Q: The surface this nanobody covers is an acid-rich helix, with neighbouring loops and strands, on a pyridoxamine 5'-phosphate oxidase family protein from Georgenia.

The target is: MDYDDGDRIKSLTELQCWELVESEDLARLAVSVDDRPDIFPVTYVSHGGKLYVRTTQGSKLLELAINNQVAVEIDKVQEDSATSVVMHGQARRLESEAEILAAEKLPLRTRRQITSPVYIEITPSDVNGRWFDFSPAEAG

The starting nanobody is: QVQLQESGGGLVQAGGSLRLSCAVSGIEVEFAVMYWYRQAPGKQRELVAIILRAGETGYADSAKGRFTISRDNTKNTVYLQMDNLKPEDTAVYYCNARANGREYWGQGTQVTVSS

Co-folded model of the target and the binder:
């Protein structure tokens, strides 16, 4: 019997997508410049329907992502299933003092602010998620 | 250091109402996804309700139309209003928080619904 993808892969509702995005803190940020893709593992905080990433002045991430279209992937792998969300959006550097102070209050995990931090805001344009069933097939 | 403390459980007659509270310390509820789960004797723990950081809510089918999750950021507290209770709602109810890839559980509060 052939595997039925419709039963083992399901689309997430918007609520389910945002549940994953809002509960996790590790993402993969993708950019493309001159048809060359790059992927950066980043920590982030979801707030107000947007994602926030702290980086340093002069980082490769900052150089490539700023004022650019990006994609973000977030997942969670469980015993017999996985959830994955992909979003597309626009990344910008936070410039105003008010925005930077607000970003500094966000609970960005396990960082030290020992240098001049730079904050990137990602505004999603779309969010799509999938759920995967990896449970064993019933077989003899 | 993070603590979730449920309260408001007890014995109630079918058709009655209860309001559960989850007082949170060590994290801010406005930066977490907050959940109510329940576990009846001999059954698996099941999701009852969820509230996202942006305030959108979701419910298990068994709870829709009867239960309401809400959050008060100034009191750092999450609530579950349970109306039209049925004997099959009898369970230990748990508050759960997920933030920054971490998960925290309360100790649970017993809800018993008599016929």
């Amino acid at each position: 019997m052939d595997y039925d993808d419709g039963d083992r892969i399901k689309s997430l509702t918007e609520l389910q997508c945002w549940e994953l995005v809002e509960s996790e803190d590790l993402a993969r940020l993708a950019v493309s410049v001159d048809d060359r893709p790059d992927i950066f593992p980043v920590t982030y905080v979801s707030h107000g329907g947007k994602l926030y990433v702290r980086t340093t002045q002069g980082s490769k991430l900052l150089e490539l992502a700023i004022n650019n279209q990006v994609a973000v992937e977030i997942d969670k792998v469980q015993e017999d299933s996985a959830t994955s969300v992909v979003m597309h959006g626009q990344a910008r550097r936070l410039e105003s003092e008010a925005e930077i102070l607000a970003a500094e209050k966000l609970p960005l995990r396990t960082r030290r602010q020992i240098t001049s931090p730079v904050y990137i805001e990602i505004t999603p344009s779309d969010v799509n998620g999938r759920w995967f069933d990896f449970s064993p097939a019933e077989a003899g | 250091q993070v603590q979730l403390q449920e309260s408001g459980g007890g014995l109630v007659q079918a058709g009655g109402s209860l309001r559960l509270s989850c007082a949170v310390s060590g994290i801010e509820v406005e930066f977490a996804v907050m959940y109510w789960y329940r576990q009846a004797p001999g059954k698996q723990r099941e999701l009852v309700a969820i509230i996202l950081r942006a305030g959108e809510t979701g419910y298990a089918d068994s709870a829709k139309g009867r239960f309401t999750i809400s959050r008060d950021n100034t009191k750092n507290t999450v609530y579950l209003q349970m109306d039209n209770l049925k004997p099959e709602d009898t369970a230990v109810y748990y508050c759960n928080a997920r933030a920054n890839g971490r998960e925290y559980w309360g100790q649970g509060t017993q809800v018993t619904v008599s016929s």

How do they fit together?

A: Structures and effects on binding alike are computed, judged from a predicted interface rather than measured. Numbering is sequential along each chain, not by an antibody scheme. Binder V33, Y35, I50 and L52 lie against the helix, around target L15, W18, E19, E22 and S23, while CDR3 meets its end.

Q: What does A54V+E56R+N100G do?

A: It is predicted to improve binding and becomes the working design. In CDR2, R56 keeps the contact with target L15 and adds a salt bridge to E14, while V54 only grazes the target. In CDR3, G100 keeps a backbone hydrogen bond to target S23 but gives up asparagine's contacts with D25, P107 and R109. The charge reversal plausibly suits the acidic helix, though no single swap can take the credit.

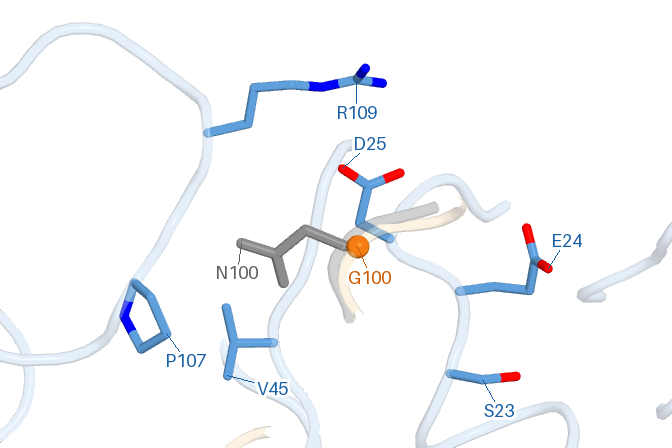
N100G is shown with the old side chain gray, the new residue orange, and target residues including S23, D25, P107 and R109 blue. Dashes in these pictures mark polar contacts in a single prediction; the text goes by what most predictions agree on, which may be fewer bonds.

Q: And G101P, next door in CDR3?

A: Computed binding drops sharply, with no reliable placement of the nanobody. G101 makes a backbone hydrogen bond to target S23. Proline lacks an amide hydrogen and restricts the backbone, either of which could disrupt that pairing.

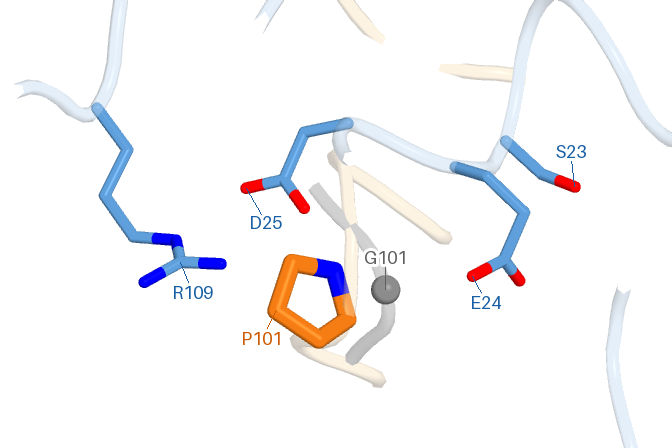
G101P is shown with target S23, E24, D25 and R109.

Q: What about R56N in CDR2?

A: This is predicted to impair binding. The shorter, neutral asparagine loses the salt bridge to target E14 and only brushes L15, suggesting that arginine's reach and charge are useful here.

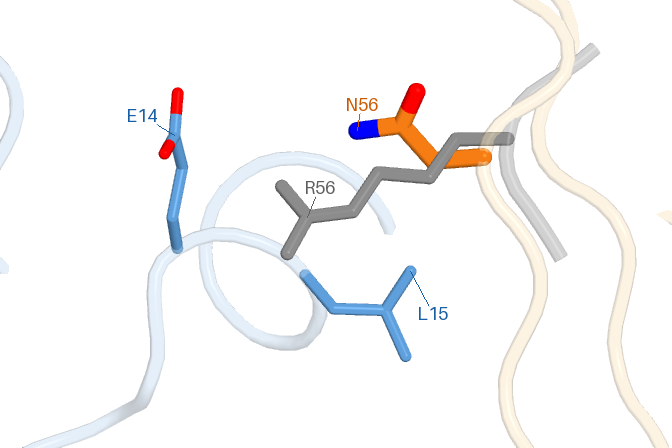
R56N appears beside target E14 and L15.

Q: How does V33A+R56K+R98M fare, with one swap in each CDR?

A: Predicted binding is far weaker, and the pose becomes uncertain. Alanine offers less to pack against target E22 and S23, and methionine cannot keep R98's salt bridge to target E19. Lysine preserves the charge at binder position 56, but the three effects cannot be separated.

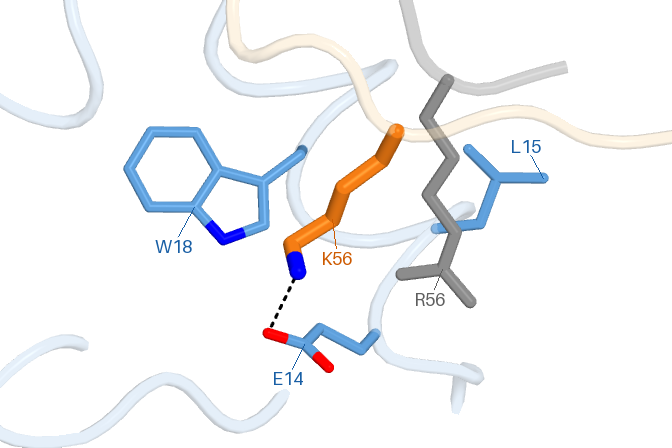
R56K is drawn with target E14, L15 and W18.

Q: And V33Y+I50R+G101A?

A: Computed binding falls steeply, leaving no dependable pose. Binder V33 in CDR1 rests on target E22 and S23, and I50 in CDR2 on target E19, so larger residues may crowd the helix. Alanine may also disturb the CDR3 backbone beside target S23.

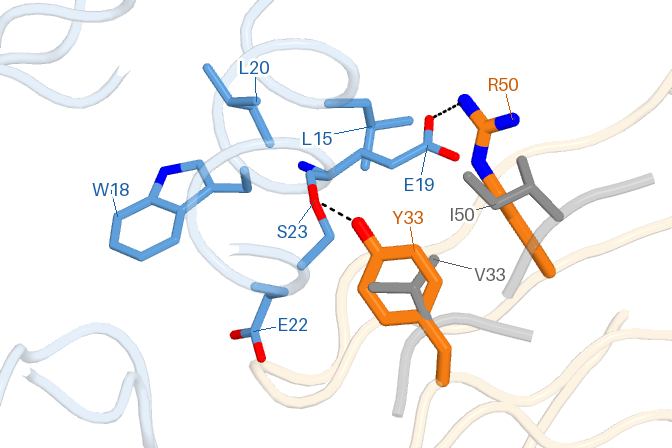
V33Y+I50R is shown near target residues including E19, E22 and S23.

Q: What happens with G100D in CDR3?

A: A large loss of binding is predicted, and the nanobody finds no clear position. G100 pairs with the backbone of target S23, near E24 and D25, which might repel an aspartate. Asparagine made that same backbone bond, so charge is a likelier problem than size alone.

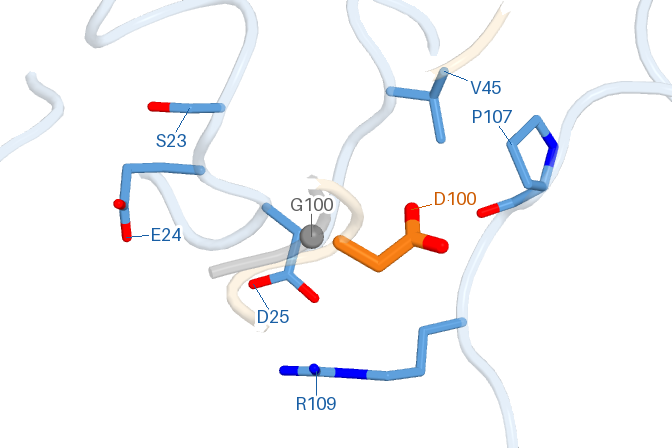
G100D appears with target residues including S23, E24, D25 and R109.

Q: What does V54F do in CDR2?

A: Computed binding goes down. Valine skims target E22 and G49, whereas phenylalanine lies against H47, G48 and G49. The added contact does not explain the loss, but it shows that touching more of the target need not help.

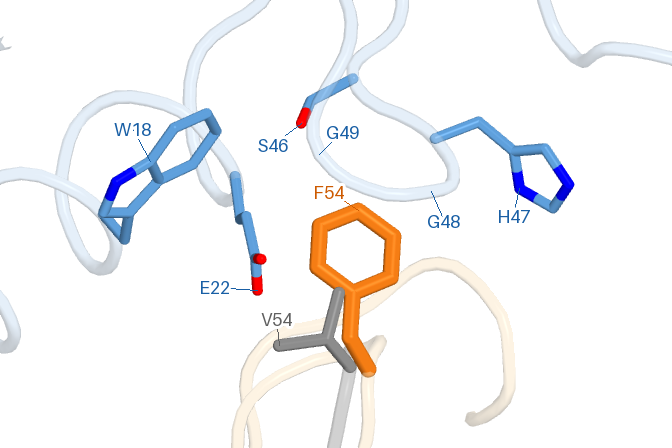
V54F is drawn near target E22, H47, G48 and G49.

Q: And Y35K in CDR1?

A: Computed binding goes up, and this mutant becomes the working design. Tyrosine's hydrogen bond to target E19 gives way to a salt bridge, with packing retained. Binder R98 also switches its salt bridge from target E19 to E24 and settles against S23. The gain may come from giving each positive side chain its own acidic partner.

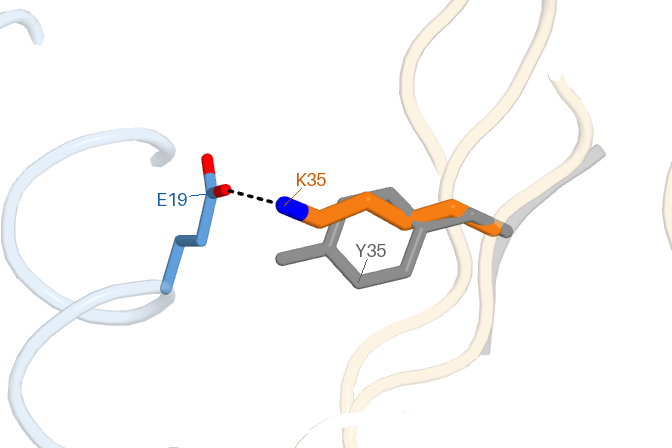
Y35K is shown beside target E19.

Q: How about R102Y in CDR3?

A: The swap is predicted to impair binding, so arginine stays. R102 sits near another positive residue, target R109, and tyrosine replaces that apparent repulsion with a hydrogen bond. This looks favorable, so the contacts do not account for the result.

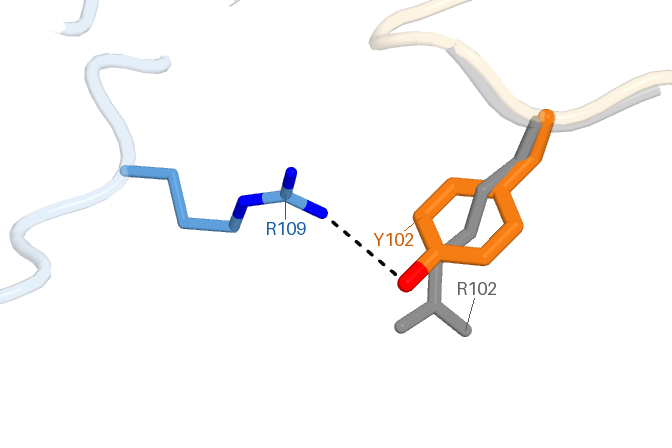
R102Y appears with target R109.

Q: What comes of R53A in CDR2?

A: Predicted binding improves, and the swap joins the working design. Alanine loses arginine's hydrogen bond to the backbone of target S46 but keeps the packing and backbone hydrogen bond with E22. In CDR1, F31 gains packing against target H47 and L106, and V33 against target E19. Removing the long side chain may let the neighbouring loop sit closer.

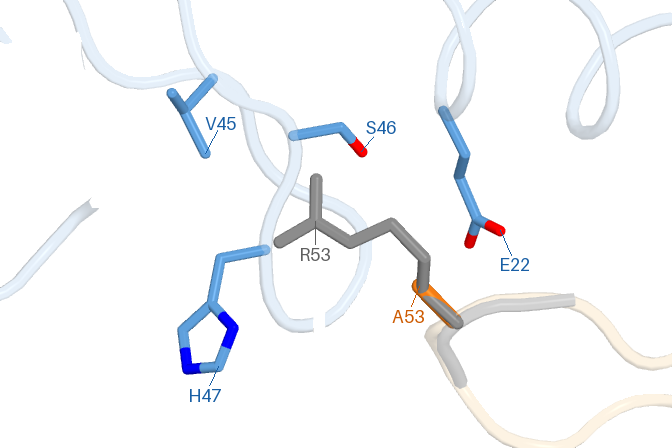
R53A is drawn with target E22, V45, S46 and H47.

Q: And E30Q+F31L+A99G, across CDR1 and CDR3?

A: Computed binding goes down a long way, and the nanobody shifts. F31 covers target H47, L106 and P107, while leucine reaches only P107. Q30 loses a glancing contact with target H47, G99 remains marginal, and binder G100 loses a backbone hydrogen bond that the working design makes to target R109. The missing aromatic ring is a plausible cause, though this mutant does not isolate it.

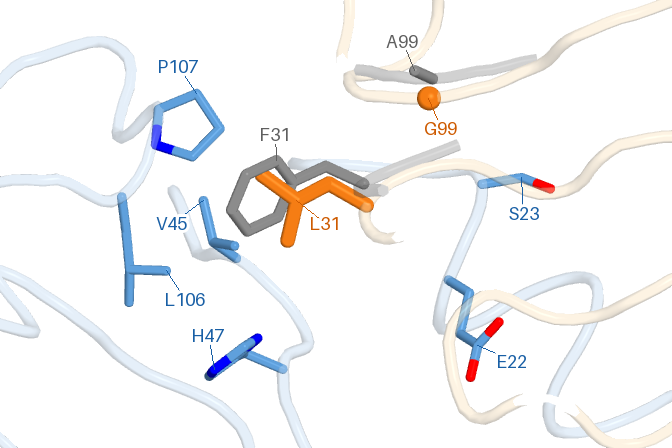
F31L+A99G is shown with target residues including S23, H47, L106 and P107.

Q: What about V33L+R56K+R102H?

A: It is predicted to impair binding severely. K56 retains the contacts with target E14 and L15, and H102 has no stable partner. L33 keeps target E19 and S23 but loses E22. Binder A53 also stops packing against target E22, and G100 loses its backbone bond to target S23. Leucine may wedge the surfaces apart, although the other swaps could contribute.

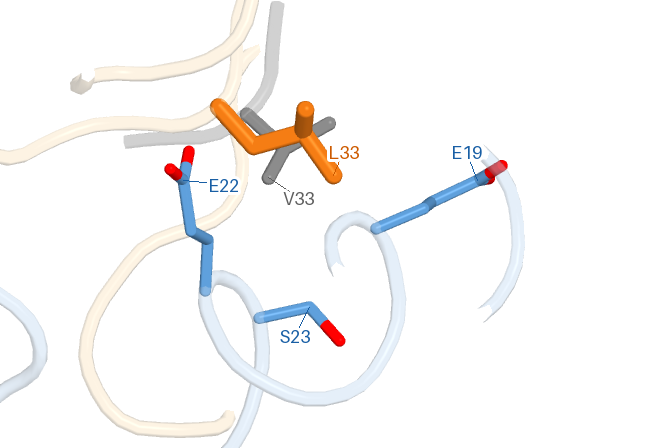
V33L appears beside target E19, E22 and S23.

Q: And R102K alone?

A: Computed binding is essentially unchanged, and the working design keeps arginine. Lysine avoids the close approach to target R109 but makes no lasting contact, which suggests that this pairing of like charges costs little.

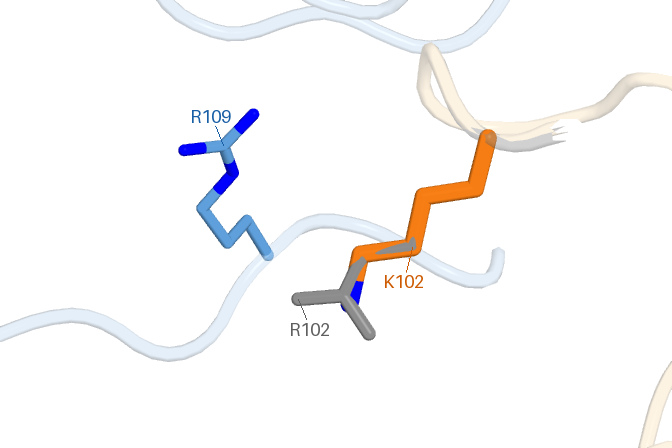
R102K is drawn with target R109.

Q: How does G101T fare in CDR3?

A: Predicted binding falls sharply. Threonine loses the backbone bond to target S23 and only brushes S23, E24 and D25. Binder V33 also comes away from target E19 and S23, and A53 loses its packing on target E22. Together with the proline mutant, this suggests that the loop needs a shape or close fit that glycine allows.

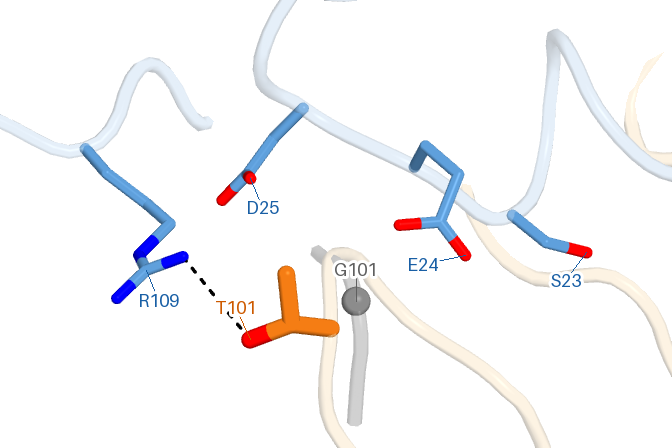
G101T is shown near target S23, E24, D25 and R109.

Q: What does L52W do in CDR2?

A: It greatly weakens computed binding, and no trustworthy pose emerges. Leucine nestles among target L15, W18 and E19, where tryptophan's double ring is probably too bulky.

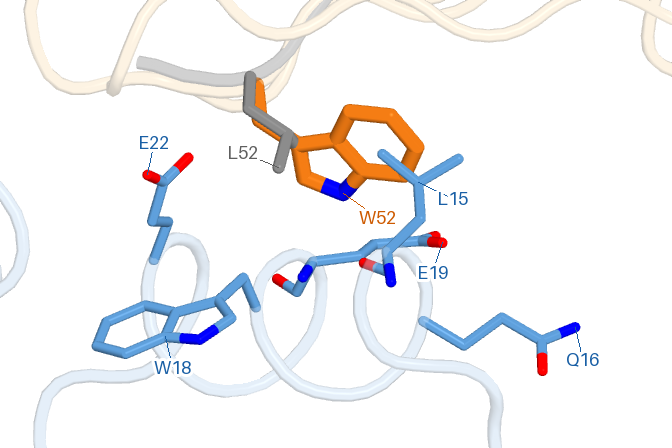
L52W is laid onto the working design's pose, near target L15, W18 and E19.

Q: And E30Y+V54F+G101Q?

A: Computed binding is much lower, with the placement unresolved. In the working design, E30 grazes target H47, V54 rests on target G48 and bonds through its backbone to E22, and G101 pairs with target S23. V54F alone is already unfavorable, as are both single replacements of G101, so these two positions are suspects. The effect of E30Y is unknown.

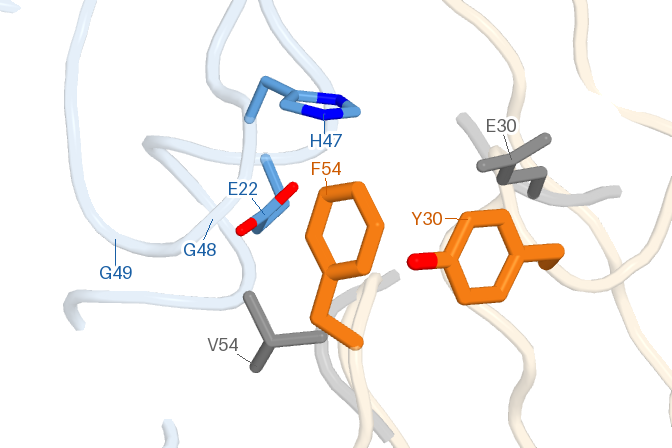
E30Y+V54F appears with target E22, H47, G48 and G49.

Q: Which design comes out best overall?

A: The one carrying Y35K+R53A+A54V+E56R+N100G. It is predicted to bind far better than the start, with a confidently modelled interface.

Its sequence is: QVQLQESGGGLVQAGGSLRLSCAVSGIEVEFAVMKWYRQAPGKQRELVAIILAVGRTGYADSAKGRFTISRDNTKNTVYLQMDNLKPEDTAVYYCNARAGGREYWGQGTQVTVSS

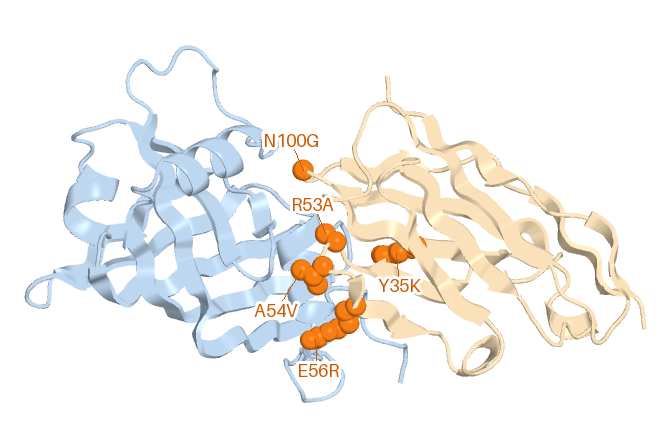
The whole final complex shows the target in pale blue, the binder in pale orange, and side chains that differ from the start as orange spheres.

Q: So what does this target want from a binder?

A: The predictions favor long, positive side chains facing its acids: binder K35 with target E19, R56 with target E14, and R98 with target E24. Against the helix they favor modest nonpolar residues, namely binder V33, I50, L52 and A53, with the aromatic F31 covering target H47, L106 and P107. In CDR3 they favor glycines at 100 and 101, whose backbones pair with target S23.

They disfavor replacing binder G101, putting aspartate at 100, and adding large aromatic rings at 52, 54 or 102. Changes at binder 31 and 33 also look risky, though that evidence comes only from combined swaps.